# Side-chain swaps in a minibinder against a Campylobacter phosphatase

The target was a protein-tyrosine-phosphatase from an unclassified Campylobacter.

Target sequence: MKKICFVCLGNICRSPMAEFVMKNLAQKYGLNDKLSITSAGTAGYHDGEDMDKRTKKKLSEKGINVTHFISKKLTQKLCDESELILVMDKMNYKAVQSNFKGLENKLFYLLDFCENTDKEIPDPYYTNTFEECHELILKACEGLCKHLQQEL

Starting binder: GEEEEADREFEMVWPLLLKLPDPAFDPGDPELLELFREHQRRNYRAAKRRFGGTPEEIAERLIRHPP

Co-folded model of the target and the binder:
Amino acid sequence: MKKICFVCLGNICRSPMAEFVMKNLAQKYGLNDKLSITSAGTAGYHDGEDMDKRTKKKLSEKGINVTHFISKKLTQKLCDESELILVMDKMNYKAVQSNFKGLENKLFYLLDFCENTDKEIPDPYYTNTFEECHELILKACEGLCKHLQQEL
Amino acid sequence: GEEEEADREFEMVWPLLLKLPDPAFDPGDPELLELFREHQRRNYRAAKRRFGGTPEEIAERLIRHPP
């Protein structure tokens, strides 16, 4: 079982979207029984809360049902348990790198898994850019699934 | 233009945004501080565009509603 953790700032927009997009794709790629998929935030602002309602709405529009999601802050234990830790932007990357140990060969930008000139998925919370966020996440998660099929 | 005005306003209220607790924020790490500052500048621009208000009102929104 390969454990994958998506990470953004608050664990209410980008990383929950990535978690559920990836869960949906894993089923389509025949990987769902080989992957453990979760998400977390570099900050604990929203611990115990549901994802942002706009995140859930975007997922629903794409035919993805959300169940049993609760926002949580990234811990050293989750870093240790994870084989891949996939961040959305430079601030996430630096925050994870600065606060946790044992990250060699685990910590990547999500967009490293697709052909994109930018390595960052912008935070949609204030810009309200949830469709654009979904497009980038889907592209990268599809590339991630293809990568994992070769490995597993 | 509009972004230049937002950036001038942001500089005025940036010290207020340092009150936001940042569990991933290390004030002794200049790179992380600068990345946080750039993140908040983008948030300020977007919040001003979307909600308007005085610089202080926009800053208070960012403090009360972190991403």
């Amino acid at each position: 079982m390969k454990k994958i953790c998506f990470v953004c700032l608050g664990n209410i927009c980008r990383s929950p979207m990535a978690e559920f997009v990836m869960k949906n794709l894993a089923q389509k790629y025949g990987l769902n029984d080989k992957l453990s998929i979760t998400s977390a935030g570099t900050a604990g602002y929203h611990d115990g809360e549901d994802m942002d309602k706009r995140t859930k709405k975007k997922l629903s529009e794409k035919g993805i049902n959300v169940t049993h999601f609760i926002s949580k802050k990234l811990t050293q234990k989750l870093c240790d348990e994870s084989e891949l830790i996939l961040v959305m932007d430079k601030m996430n990357y630096k925050a994870v790198q600065s606060n946790f140990k044992g990250l060699e060969n685990k910590l990547f930008y999500l967009l490293d898994f697709c052909e994109n000139t930018d390595k960052e998925i912008p935070d949609p919370y204030y810009t309200n850019t949830f469709e654009e966020c979904h497009e980038l996440i889907l592209k990268a998660c599809e590339g991630l699934c293809k990568h994992l099929q070769q490995e597993l | 233009g509009e972004e230049e005005e937002a950036d001038r306003e942001f500089e005025m209220v940036w010290p207020l945004l340092l009150k936001l607790p940042d569990p991933a924020f290390d004030p002794g790490d200049p790179e992380l501080l600068e990345l946080f500052r750039e993140h908040q500048r983008r948030n300020y621009r977007a919040a001003k565009r979307r909600f308007g208000g005085t610089p202080e009102e926009i800053a208070e929104r960012l403090i009360r509603h972190p991403p």

All structures and binding outcomes here were computed, not measured.

## Mutant 1: L35G/L62F

Binder Leu35 lay against target Lys90, Met91 and Lys94, and binder Leu62 against target Tyr126. Predicted affinity was much lower. The mutant could not be docked reliably, leaving no contacts to interpret, though glycine would remove a hydrophobic side chain and could destabilize the second helix.

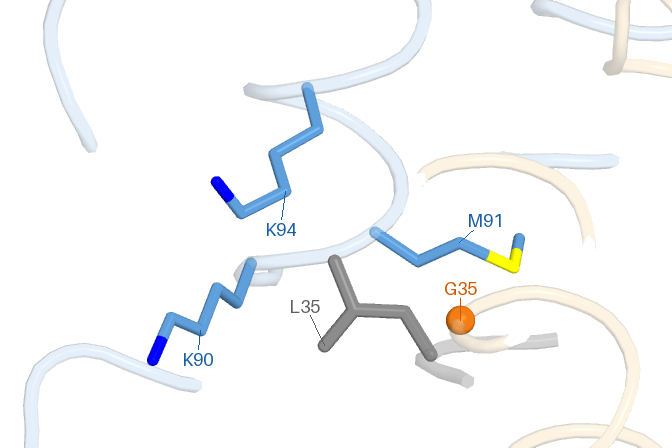
L35G beside target Lys90, Met91 and Lys94, with the old side chain gray, the new one orange and target residues blue. The close-ups each come from a single predicted structure, whose polar contacts are dashed; the text goes by what most predictions agree on, which may be fewer bonds.

## Mutant 2: L20M/N43S/L62K

Binder Leu20 grazed target Tyr45, while Asn43 and Leu62 rested on target Tyr126. The swaps were expected to hurt. Met20 and Lys62 kept similar contacts, but the shorter Ser43 hardly reached Tyr126, and binder Arg50 lost its hydrogen bond to that tyrosine's backbone. A looser fit around Tyr126 may explain the result.

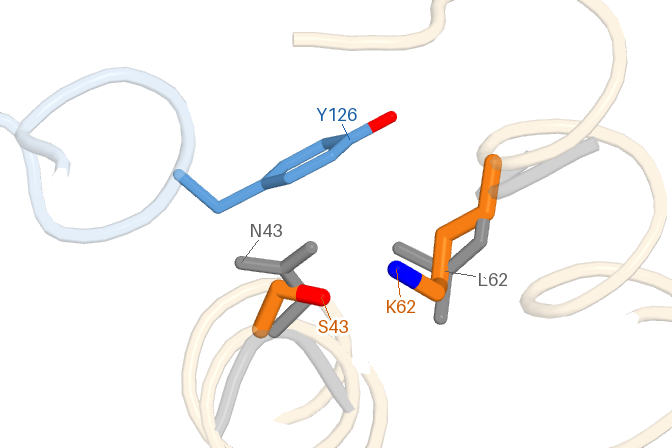
L62K and N43S around target Tyr126.

## Mutant 3: A46Q/R50E/P67Y

Binder Ala46 touched target Tyr126 and Thr127, and terminal Pro67 touched target Leu9, Tyr125 and Tyr126. Binder Arg50, near target Arg54, hydrogen-bonded to both tyrosines' backbones and contacted target Asn128. Predicted affinity fell sharply. Gln46 kept its partners, but Glu50 disengaged, Tyr67 shifted toward target Ala43 and Tyr45, and binder Arg61 released Tyr126. These losses probably outweighed any relief of charge repulsion.

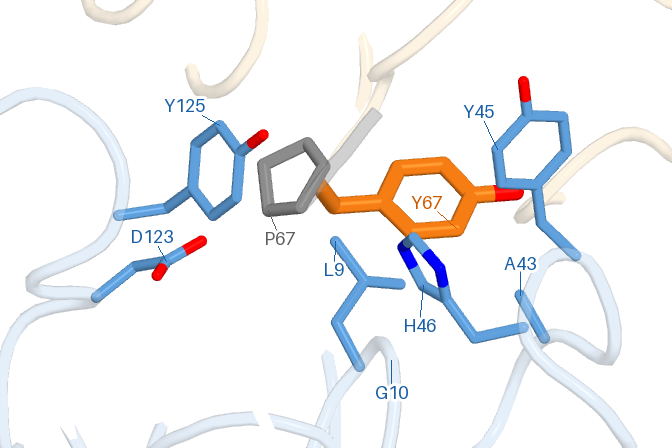
P67Y with target Leu9, Ala43, Tyr45 and Tyr125.

## Mutant 4: E3R/P67S

Binder Glu3 had no stable target contact, and Pro67 sat against target Leu9, Tyr125 and Tyr126. Predicted affinity was higher, and this became the parent sequence. Ser67 hydrogen-bonded to target Asp123 while still touching Tyr125. A small hydroxyl plausibly suited that carboxylate, although Arg3, still outside the interface, may have contributed.

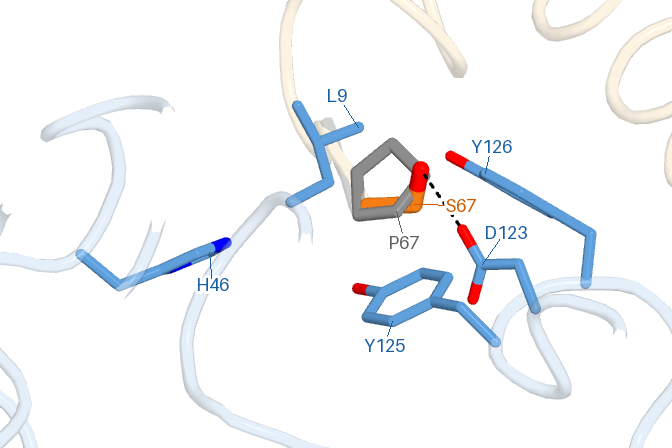
P67S with target Leu9, Asp123, Tyr125 and Tyr126.

## Mutant 5: A24I/L62W

Binder Ala24 touched target Thr42 and Ala43, and Leu62 met target Tyr126. The pair was expected to hurt badly. Ile24 reached further, to target Lys73, Asn99 and Phe100, but Trp62 only brushed Tyr126, whose backbone lost hydrogen bonds from binder Arg50 and Arg61. The added bulk may have shifted the binder.

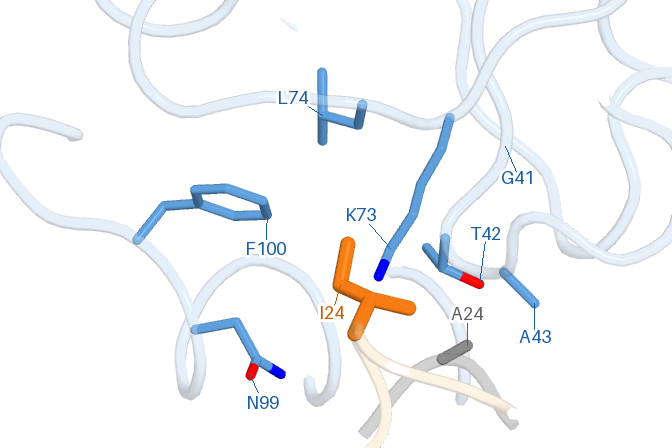
A24I near target Thr42, Lys73, Asn99 and Phe100, with the old binder overlaid on the new pose.

## Mutant 6: P21F/F51Y

Binder Pro21 skimmed target Tyr45, and Phe51 leaned on target Tyr126. Predicted affinity rose, making this the parent sequence. Both new residues kept the old contacts. Binder Leu20 gained a backbone hydrogen bond to Tyr45 and Phe25 settled against target Thr42 and Ala95, although Arg50 lost its hydrogen bonds to the target backbone. Removing proline may have let the end of the first helix reseat.

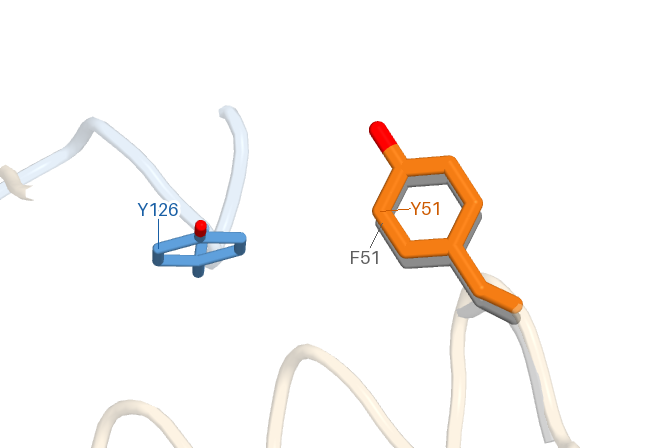
F51Y beside target Tyr126.

## Mutant 7: A24D/S67L

Binder Ala24 was just within reach of target Lys73, while Ser67 hydrogen-bonded to target Asp123 and touched Tyr125 and Tyr126. The mutant had lower predicted affinity. Asp24 formed a salt bridge with Lys73, but Leu67 traded the hydrogen bond for contacts with target Leu9 and Ile12, possibly a poor exchange.

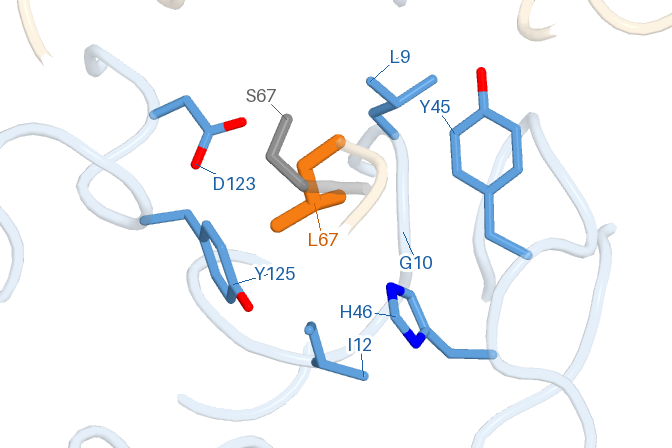
S67L with target Leu9, Ile12, Asp123 and Tyr125.

## Mutant 8: F25W/A47V

Binder Phe25 nestled against target Leu9, Thr42 and Ala95, and Ala47 against target Tyr126. Enlarging both was expected to hurt. Val47 kept its contact, and Trp25 hydrogen-bonded to the Thr42 backbone but left Leu9. Binder His39 also lost a hydrogen bond to target Asp123, suggesting that extra volume disturbed the fit.

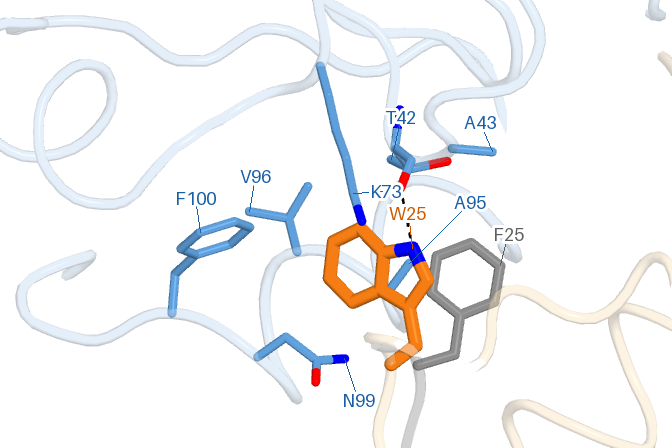
F25W with target Thr42, Ala43 and Ala95.

## Mutant 9: R3E/S67P

These swaps restored two starting residues, replacing binder Arg3, which lay outside the interface, and Ser67, which bonded to target Asp123. Predicted affinity dropped. Pro67 made a backbone hydrogen bond to target His46 but merely touched Asp123. This again pointed to the serine hydroxyl, without separating it from position 3.

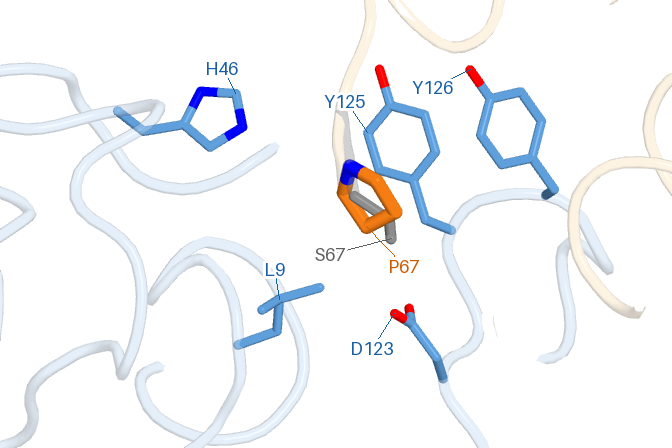
S67P with target His46, Asp123, Tyr125 and Tyr126.

## Mutant 10: L35F/S67A

Binder Leu35 covered target Lys90, Met91 and Lys94, and Ser67 bonded to target Asp123. Predicted affinity was far lower. Phe35 left Lys94 for the acidic target residues Asp89 and Glu120, likely poor neighbors for a nonpolar ring. Asp123 lost its hydrogen bonds with both binder position 67 and His39, so either swap could have been costly.

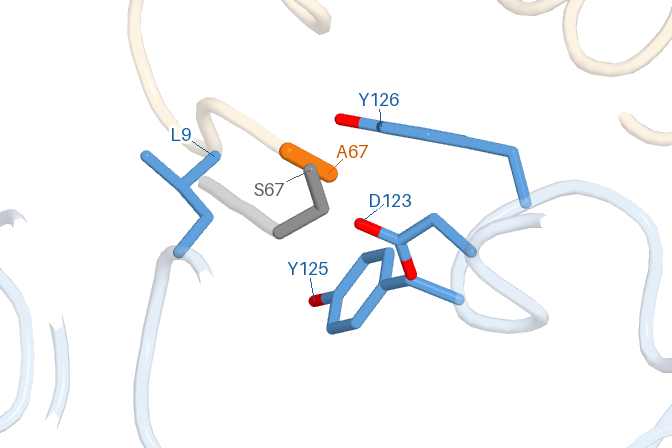
S67A with target Asp123, Tyr125 and Tyr126.

## Mutant 11: D26R/P66Q

Binder Asp26 grazed target Asn99, while Pro66 touched target Tyr45 and His46 and made a backbone hydrogen bond to the latter. Predicted affinity was essentially unchanged, and the parent sequence stayed. Arg26 remained peripheral and Gln66 kept the backbone bond. New hydrogen bonds from binder His65 and Ser67 may have offset packing lost elsewhere.

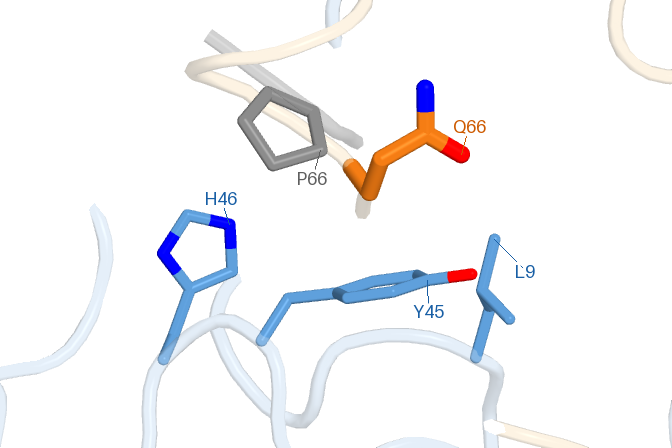
P66Q with target Leu9, Tyr45 and His46.

## Mutant 12: F25Y/L35V/F36M

Binder Phe25 contacted target Leu9, Thr42 and Ala95, Leu35 met target Lys90, Met91 and Lys94, and Phe36 also met Met91. A large loss of affinity was predicted. Tyr25 hydrogen-bonded to Thr42 but left Leu9, and binder Asp29 lost its salt bridge with Lys94. Val35 and Met36 kept their partners but perhaps covered Met91 less snugly.

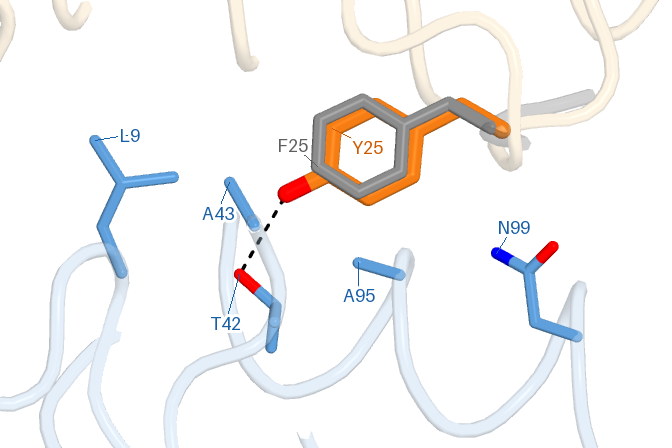
F25Y with target Leu9, Thr42 and Ala95.

## Mutant 13: R50L/P66N

Binder Arg50 touched target Asn128 near Arg54, and Pro66 lay along target Tyr45 and His46. The combination was expected to hurt greatly. Leu50 only skimmed target Tyr126, while Asn66 behaved much like the tolerated Gln66. That made the loss of arginine the likelier cause, despite its positively charged neighbor.

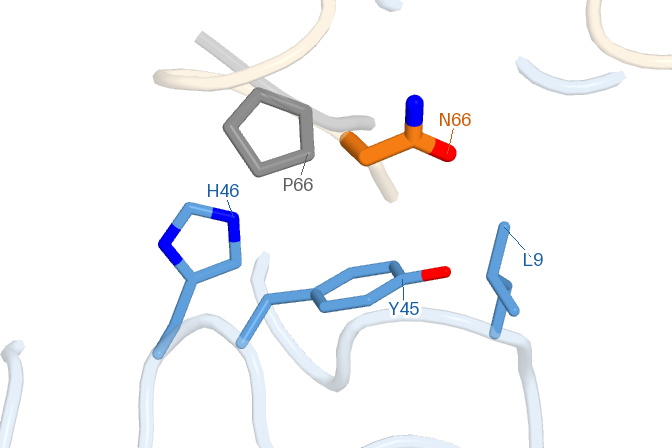
P66N with target Leu9, Tyr45 and His46.

## Mutant 14: E31D/L35Y

Binder Glu31 formed a salt bridge with target Lys94, and Leu35 sat on target Lys90, Met91 and Lys94. Predicted affinity went down. Tyr35 retained those partners, but Asp31 lost the bridge, probably because it was one methylene shorter.

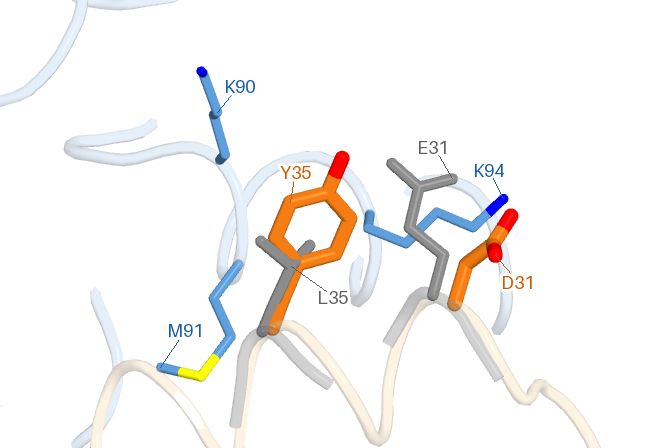
L35Y and E31D with target Lys90, Met91 and Lys94.

## Mutant 15: L18R/P23A/A24E

Binder Leu18 and Pro23 had no lasting target contacts, and Ala24 just reached target Lys73. The swaps were expected to help, and the mutant became the parent sequence. Glu24 formed a salt bridge with Lys73, hydrogen-bonded to the target Gly44 backbone and lay against target Ala43 and Tyr45. Its reach plausibly supplied contacts that Asp24 had lacked, though Arg18 and Ala23 could have acted indirectly.

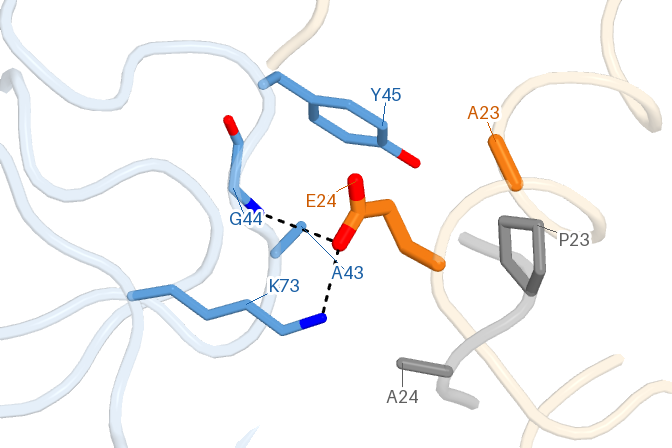
A24E and P23A near target Ala43, Gly44, Tyr45 and Lys73, with the old binder overlaid on the new pose.

## Mutant 16: L20R/L62V

Binder Leu20 rested on target Tyr45 and bonded to it through the backbone, while Leu62 touched target Tyr126. Predicted affinity was lower. Both replacements kept these contacts, but binder Arg61 lost its packing against Tyr126 and Pro66 let go of target His46. The shorter valine may have unsettled the binder's C-terminal end.

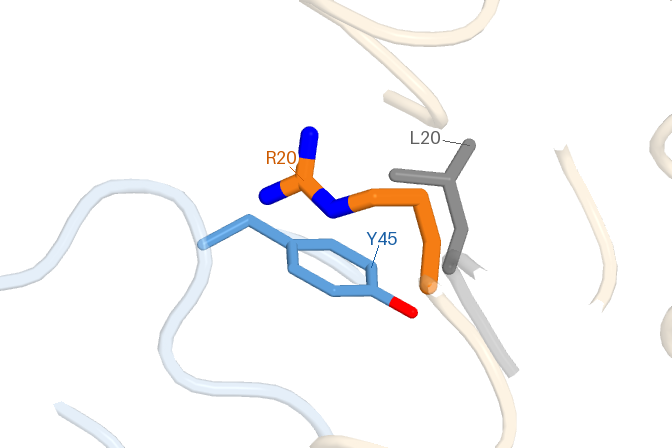
L20R beside target Tyr45.

## Mutant 17: L20N/L35I

Binder Leu20 held target Tyr45, and Leu35 lay across target Lys90, Met91 and Lys94. Predicted affinity declined steeply. Ile35 kept the same partners, whereas Asn20 lost Tyr45, which binder Phe21 now touched. Asparagine probably suited the aromatic surface poorly, and isoleucine's branching may also have cost something.

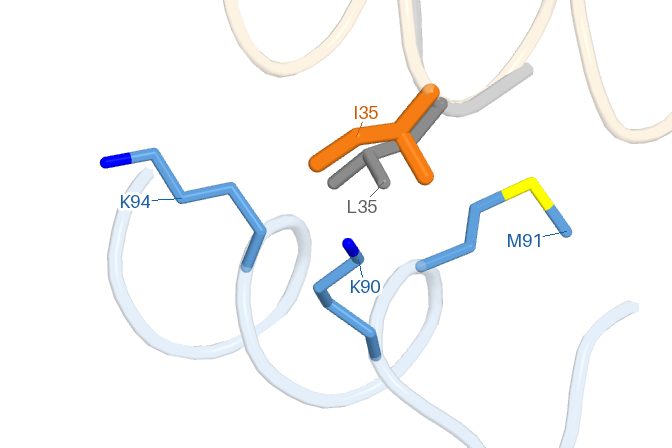
L35I with target Lys90, Met91 and Lys94.

## What the target wants from a binder

The best design was mutant 15, carrying E3R/L18R/P21F/P23A/A24E/F51Y/P67S. Its interface was modelled with confidence, and its predicted affinity was far higher than that of the starting binder.

Final binder: GEREEADREFEMVWPLLRKLFDAEFDPGDPELLELFREHQRRNYRAAKRRYGGTPEEIAERLIRHPS

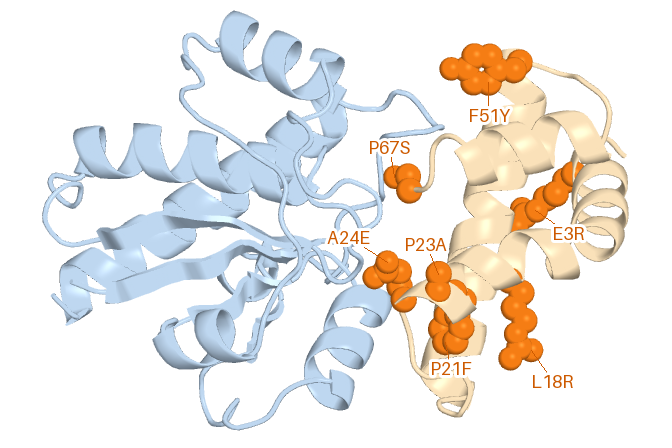
The final complex, with the target pale blue, the binder pale orange and side chains changed from the start as orange spheres.

No swap was tested alone, so these preferences are inferences. Around target Met91, Lys94 and Ala95, the predictions favored a hydrophobic patch of binder Leu32, Leu35 and Phe36, with Asp29 and Glu31 pairing with Lys94. Every mutant that replaced Leu35 had lower predicted affinity.

Target Tyr126 was surrounded by binder Asn43, Ala46, Ala47, Arg61, Leu62 and His65. Here the predictions favored keeping leucine at 62 and arginine at nearby 50. Beside target Asp123, they favored hydrogen-bonding side chains, binder His39 and a small Ser67. Binder position 66 tolerated glutamine, its contribution apparently coming partly from the backbone.

Along target Thr42 to Tyr45, the predictions favored binder Leu20, Phe25 and a glutamate at 24, long enough to engage both that loop and target Lys73. They disfavored reshaping the leucines at 35 and 62, shortening Glu31, enlarging Phe25 or ending the binder with a hydrophobic residue.